Scientist: The target is archaeal DNA-directed RNA polymerase subunit H: MPDGGKIDVSLNNLVPKHEVISKSEEDKLLEAIGIRKQQLPKLKVTDPQCKLLGAKIGDVVKISRTDMGPNYYYRRVVK

The starting antibody Fv, numbered sequentially along each chain, is: VH: EVQLQQSGPELVKPGASVKISCKASGYTFTNNAINWVKQSHGKSLEWIGNINPKRGNTSYNQKFKGKATLTVDKSSTTAYMELRSLTSEDSAVYYCTRLNAELVGMDYWGQGTTLTVSS VL: DIVMTQSHKFMSTSVGDRVSITCKASQDVSNYLAWYQQKPGQSPKLLIYSASNRYTGVPDRFTGSGSGTDFTFTISSVQAEDLAVYYCQQLYGLPLTFGGGTKLEIK

Backbone model:
Amino acid sequence: MPDGGKIDVSLNNLVPKHEVISKSEEDKLLEAIGIRKQQLPKLKVTDPQCKLLGAKIGDVVKISRTDMGPNYYYRRVVK
Amino acid sequence: EVQLQQSGPELVKPGASVKISCKASGYTFTNNAINWVKQSHGKSLEWIGNINPKRGNTSYNQKFKGKATLTVDKSSTTAYMELRSLTSEDSAVYYCTRLNAELVGMDYWGQGTTLTVSS
Amino acid sequence: DIVMTQSHKFMSTSVGDRVSITCKASQDVSNYLAWYQQKPGQSPKLLIYSASNRYTGVPDRFTGSGSGTDFTFTISSVQAEDLAVYYCQQLYGLPLTFGGGTKLEIK
Repeated sequence: MPDGGKIDVSLNNLVPKHEVISKSEEDKLLEAIGIRKQQLPKLKVTDPQCKLLGAKIGDVVKISRTDMGPNYYYRRVVK
Repeated sequence: EVQLQQSGPELVKPGASVKISCKASGYTFTNNAINWVKQSHGKSLEWIGNINPKRGNTSYNQKFKGKATLTVDKSSTTAYMELRSLTSEDSAVYYCTRLNAELVGMDYWGQGTTLTVSS
Repeated sequence: DIVMTQSHKFMSTSVGDRVSITCKASQDVSNYLAWYQQKPGQSPKLLIYSASNRYTGVPDRFTGSGSGTDFTFTISSVQAEDLAVYYCQQLYGLPLTFGGGTKLEIK
């Protein structure tokens, strides 16, 4: 680490991991939570994480934050 | 500020129906499913079903199909559960609860509605 | 249906003790597992979601761990106000199902 006093933001979980989930995982999630995909909180396709992932409009992105232990948040990619 | 306020206790005869209300406030009502849960005599919690308040579609635990009917009124941000053909086995505390879709957990619960079915 | 089993219905402990409550799923539920506290005369309250994440305002003495089928809820130093029944719940598949509950009694 080039600066010992500066915490790497990714190690400090300020920049959480994002991933596109599979269709089968998406279907299970939506069934369990009882809402439609369009009701999920939104993530713009222009978001830097969507560009990095190659995410497309209509994808569901799982956001993994490790700053408070493993947890997951789900967003639907929109224009 | 999120609150789920349920209708008060009910004392009813066998064979009757009851409709329990659940008034939601403090959040956008149509963003999260409302779930209903039964608790008998301090026994474990049983999931009855849910309703998508935006579209009105429902899913039911097979055990409660034909017993429970879930509806919503979006204009009053109120969910309803009707229980039909009541028997003493239906005596319980009934909760409405919000499933937080972002966290995947039931993060707010109503205060419960006690139903007593007695002859 | 996915069966959630809490092997102990009752546990007796003292203030300051460490206590662990287990929950076993009949099939893999990934980390779609929540823990609830129900104090006498109250509604259940969410403590832990996604197996290990503390809900807002939950004291750090409450922790959760595990994934798949075997889950543990731990109170690192029990307080008098922790008298409650603790339930696990899977949110992996319908019907959503709860464990039978573990009543924690404080001596």

Colleague: All structures and binding effects here are computed predictions, not measurements.

Scientist: Is the binder worse after light Ser52→Tyr / light Leu94→Arg?

Colleague: Yes, it is predicted to bind worse. Light Ser52 grazes target Pro70, and light Leu94 in CDR-L3 rests against target Glu31. Arginine might seem a natural partner for that glutamate, but the variant has no reliable pose, and I can't separate the two swaps.

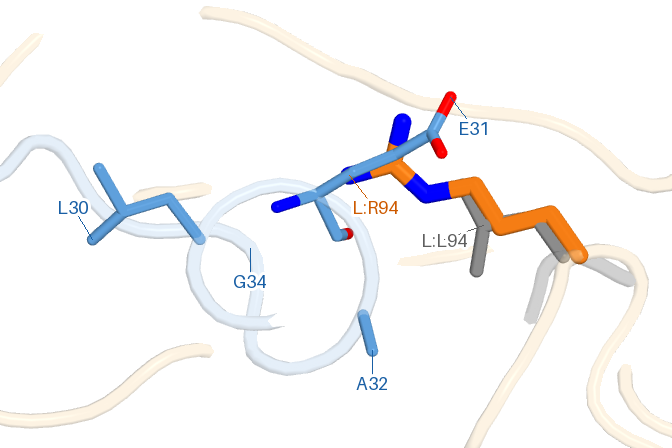
Light Leu94→Arg overlaid on the baseline pose near target Glu31, with the old side chain gray, the new one orange and target residues blue. Dashes in these pictures mark polar contacts in a single prediction; the text counts only contacts that most of the models share.

Scientist: Tell me plainly whether heavy Leu103→Asp / light Asn31→Leu helps or harms binding.

Colleague: It harms predicted binding. Heavy Leu103 in CDR-H3 has no consistent contact, while light Asn31 in CDR-L1 lies against target Tyr72. The new charge or the lost amide could be responsible, but the variant's placement is too uncertain to tell.

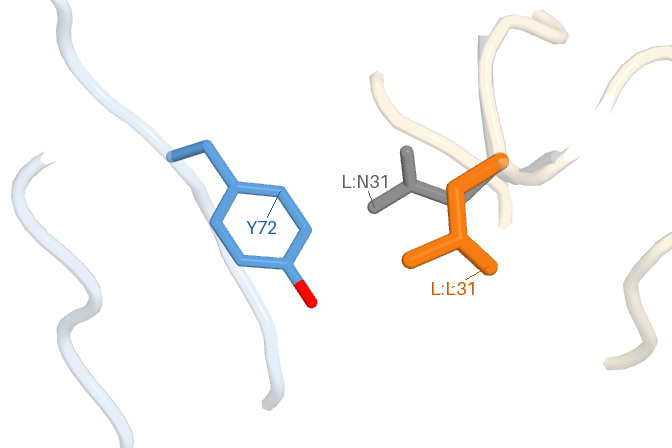
Light Asn31→Leu overlaid on the baseline pose beside target Tyr72.

Scientist: Sort heavy Leu99→Gln into a bin: stronger binder, weaker binder or no change.

Colleague: Weaker binder, by prediction. This CDR-H3 leucine meets target Ile33, a hydrophobic pairing. Glutamine is more polar, but without a dependable pose I can't say what it does there.

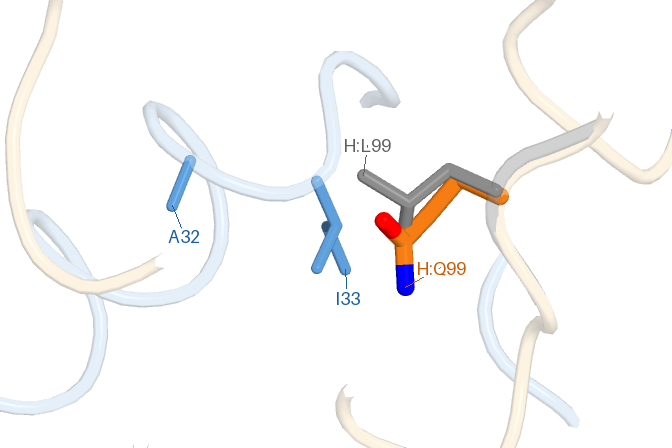
Heavy Leu99→Gln overlaid on the baseline pose near target Ala32 and Ile33.

Scientist: Is complex formation favoured or disfavoured by heavy Lys54→Thr / heavy Glu102→Leu?

Colleague: Disfavoured, in the model. Heavy Lys54 in CDR-H2 leans on target Gln39. Heavy Glu102 in CDR-H3 touches target Tyr73 and forms a salt bridge with target Arg75. Leucine cannot make that bridge, a plausible cost, though the swaps come together and leave no clear pose.

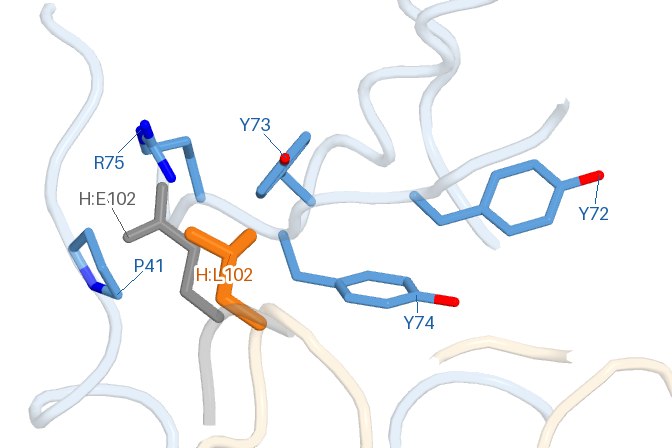
Heavy Glu102→Leu overlaid on the baseline pose near target Tyr73 and Arg75.

Scientist: Does heavy Asn31→Tyr / heavy Asn52→Pro make a worse binder than the baseline?

Colleague: Yes, binding is expected to be worse. Heavy Asn31 in CDR-H1 only brushes target Ile35 and Gln39, whereas heavy Asn52 hydrogen-bonds to that glutamine. Proline gives up the bonding amide and may distort CDR-H2. The pose is unresolved, so the tyrosine could also be at fault.

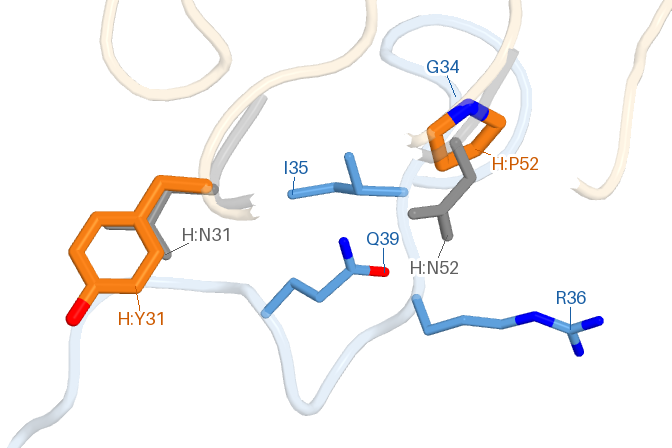
Heavy Asn31→Tyr / heavy Asn52→Pro overlaid on the baseline pose near target Ile35 and Gln39.

Scientist: Does light Asn53→Lys help or harm?

Colleague: It harms computed binding. This CDR-L2 asparagine hydrogen-bonds to the backbone of target Pro70 and sits against target Asn71. A long, charged lysine may fit poorly so close to that loop, although no trustworthy pose confirms it.

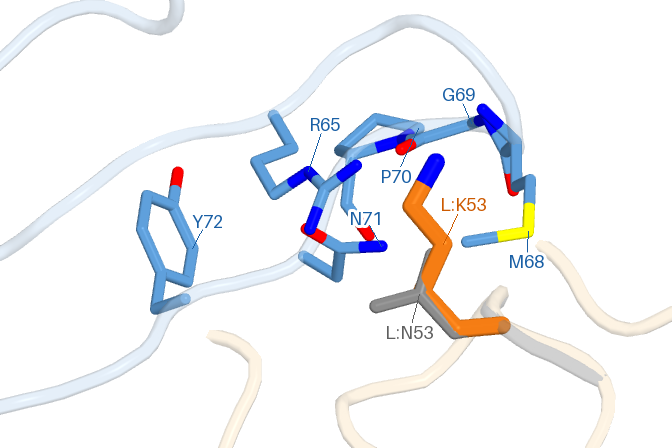
Light Asn53→Lys overlaid on the baseline pose near target Pro70 and Asn71.

Scientist: Which bin for light Leu96→Ile: stronger, weaker or unchanged?

Colleague: Weaker, as modelled. Light Leu96 in CDR-L3 makes only a glancing contact with target Ala32, yet moving its branch point leaves no convincing pose. The contacts don't explain this. The baseline remains the starting design.

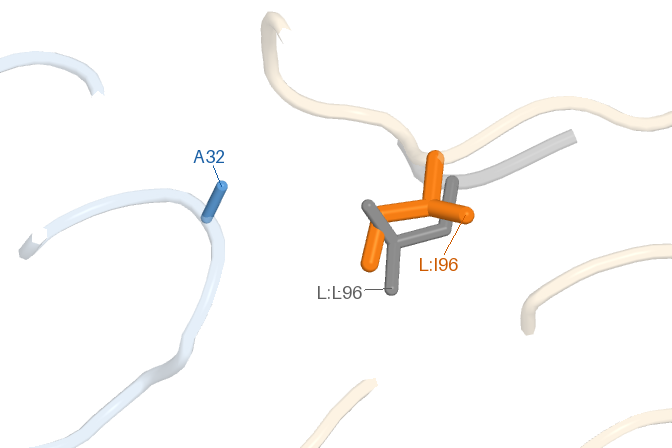
Light Leu96→Ile beside target Ala32.

Scientist: Does light Asn31→His favour or disfavour the complex?

Colleague: It favours it, according to the prediction. Histidine keeps the contact with target Tyr72 and adds a hydrogen bond to target Tyr74. A flat ring with polar nitrogens plausibly suits these two tyrosines. This becomes the baseline.

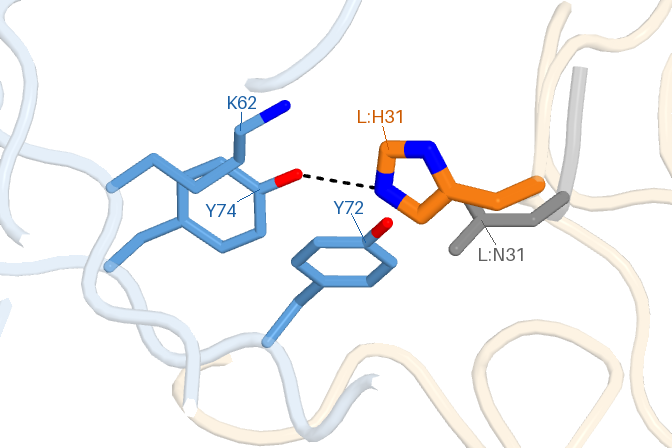
Light Asn31→His with target Lys62, Tyr72 and Tyr74.

Scientist: On this baseline, does heavy Leu99→Gln make the binder worse?

Colleague: Yes, it is predicted to bind far worse. The leucine again lies against target Ile33, and the glutamine variant again cannot be placed with confidence. The baseline keeps leucine.

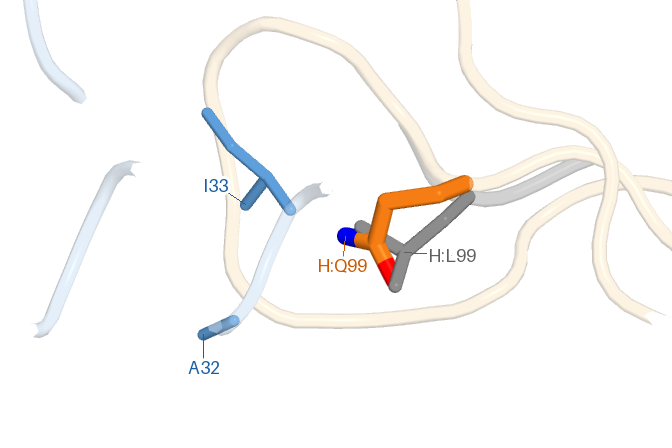
Heavy Leu99→Gln near target Ala32 and Ile33.

Scientist: Plainly, does heavy Lys54→Glu / light Asn53→Gly help or harm?

Colleague: It helps predicted binding. Heavy Glu54 keeps the lysine's contact with target Gln39 and gains a salt bridge to target Arg36, so the charges now complement each other. Light Gly53 gives up the asparagine's hydrogen bonds to target Pro70 and Asn71 and only skims them. Meanwhile light Tyr49 comes against target Asn71, and light Ser52 bonds to the backbone of target Pro70. Glycine may let the loops settle together, but neither swap can take the credit alone. Both enter the baseline.

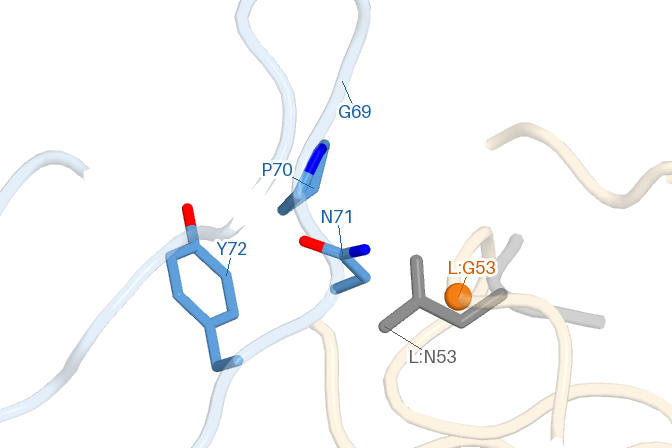
Light Asn53→Gly beside target Gly69, Pro70, Asn71 and Tyr72.

Scientist: Stronger, weaker or no change for heavy Arg55→Ile?

Colleague: Essentially no change is predicted. This CDR-H2 arginine lies against target Arg36, putting two positive charges close together. Isoleucine keeps the contact without the charge, so perhaps that repulsion costs little. Arginine stays.

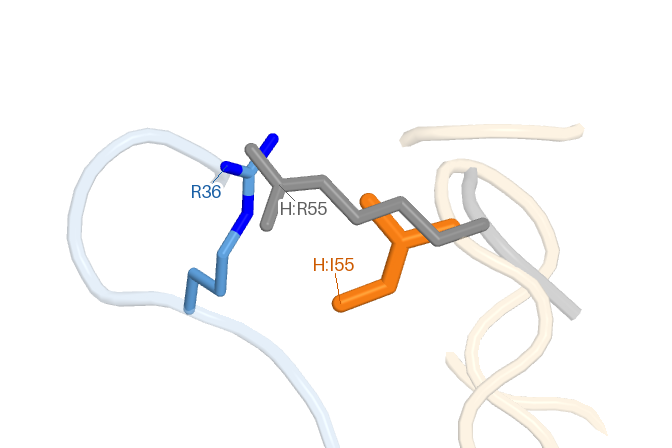
Heavy Arg55→Ile beside target Arg36.

Scientist: Is complex formation favoured or disfavoured by light His31→Ile?

Colleague: Neither; the computed result is about the same. Isoleucine loses the contact with target Tyr72 and the hydrogen bond to target Tyr74, merely grazing the latter and target Lys62. That bond therefore seems dispensable on this baseline. Histidine stays.

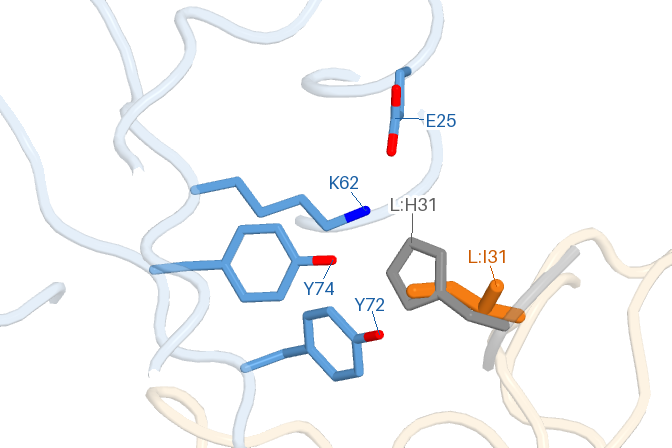
Light His31→Ile near target Lys62, Tyr72 and Tyr74.

Scientist: Is the binder worse than the current baseline after heavy Leu99→Gln?

Colleague: No, here it is predicted to bind better. Glutamine touches target Ile33 as leucine does, while the surroundings shift. Light Tyr32 gains contacts with target Lys28 and Ala32, and light Tyr92 gains a backbone hydrogen bond with target Lys28. Heavy Ala101 leaves target Ile35, and heavy Val104 eases away from target Ile33 and Tyr74.

This baseline differs from the previous attempt's only by heavy Glu54 and light Gly53. I infer that they hold the complex in a way that accommodates glutamine, though the contacts don't show how. The swap is carried forward.

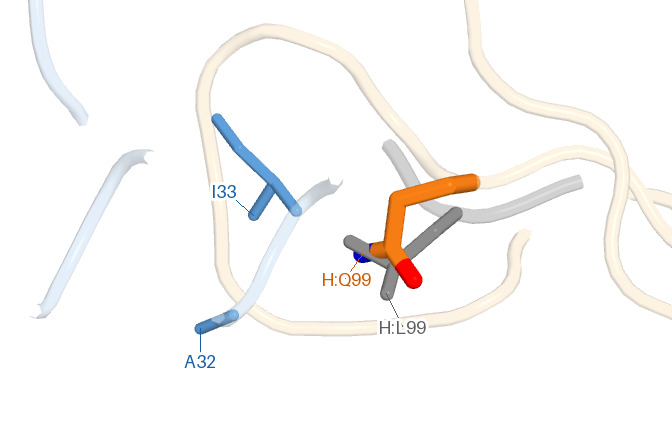
Heavy Leu99→Gln near target Ala32 and Ile33.

Scientist: Does heavy Leu103→Phe / heavy Val104→Pro help or harm?

Colleague: Neither, really, in the prediction. Phenylalanine keeps the contact that heavy Leu103 now makes with target Tyr73. Proline lies against target Leu29 and Ile33, where valine only grazes the former. However, light Gly53 loses a backbone hydrogen bond with target Pro70, so gain and loss may cancel. The baseline stands.

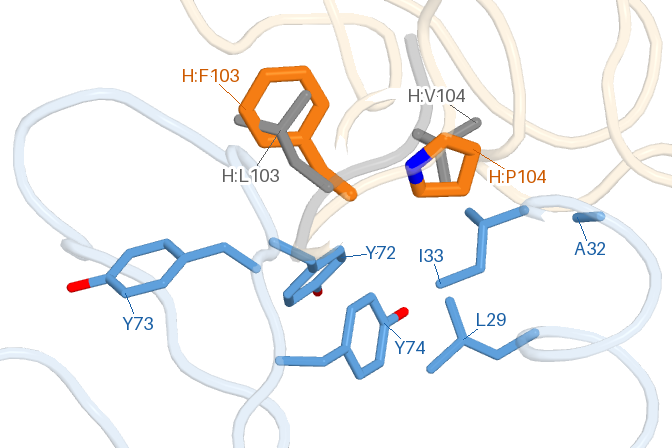
Heavy Leu103→Phe / heavy Val104→Pro near target Leu29, Ile33 and Tyr73.

Scientist: Sort light Tyr49→Ile: stronger, weaker or no change?

Colleague: No real change is expected. Either side chain at this framework position meets target Asn71, suggesting the aromatic ring is optional. Light Arg54 gains a backbone hydrogen bond with target Met68, without a clear benefit. Tyrosine stays.

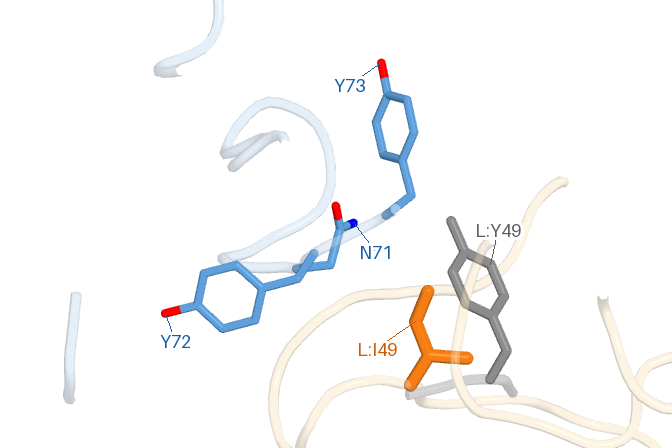
Light Tyr49→Ile near target Asn71, Tyr72 and Tyr73.

Scientist: Which design comes out best overall?

Colleague: The one with heavy Lys54→Glu / heavy Leu99→Gln / light Asn31→His / light Asn53→Gly. It is predicted to bind far better than the start, with moderate confidence in the interface.

Its sequence is: VH: EVQLQQSGPELVKPGASVKISCKASGYTFTNNAINWVKQSHGKSLEWIGNINPERGNTSYNQKFKGKATLTVDKSSTTAYMELRSLTSEDSAVYYCTRQNAELVGMDYWGQGTTLTVSS VL: DIVMTQSHKFMSTSVGDRVSITCKASQDVSHYLAWYQQKPGQSPKLLIYSASGRYTGVPDRFTGSGSGTDFTFTISSVQAEDLAVYYCQQLYGLPLTFGGGTKLEIK

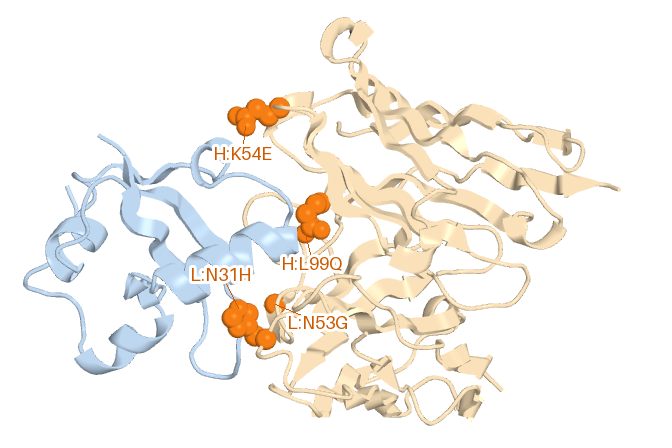
The whole final complex, with the target pale blue, the binder pale orange and side chains that differ from the start as orange spheres.

Scientist: What does this target want from a binder?

Colleague: The predictions favour acidic side chains at heavy 54 and 102, facing target Arg36 and Arg75, and a hydrogen-bonding asparagine at heavy 52 for target Gln39. Those assignments rest on contacts and paired swaps.

Along the target loop at Gly69 to Asn71, they favour small residues, with light Ser52 and Gly53 bonding to its backbone. Light His31 suits target Tyr72 and Tyr74, though isoleucine does about as well late on. The target helix from Lys28 to Ile33 is covered by light Tyr32, Tyr92 and Leu94 and by heavy 99, where glutamine is favoured only once heavy Glu54 and light Gly53 are present.

The predictions argue against lysine at light 53 and isoleucine at light 96 and, less certainly, against giving up the heavy Glu102 salt bridge or the heavy Asn52 hydrogen bond. Extra hydrophobic contact from heavy 103 and 104 brings no clear gain.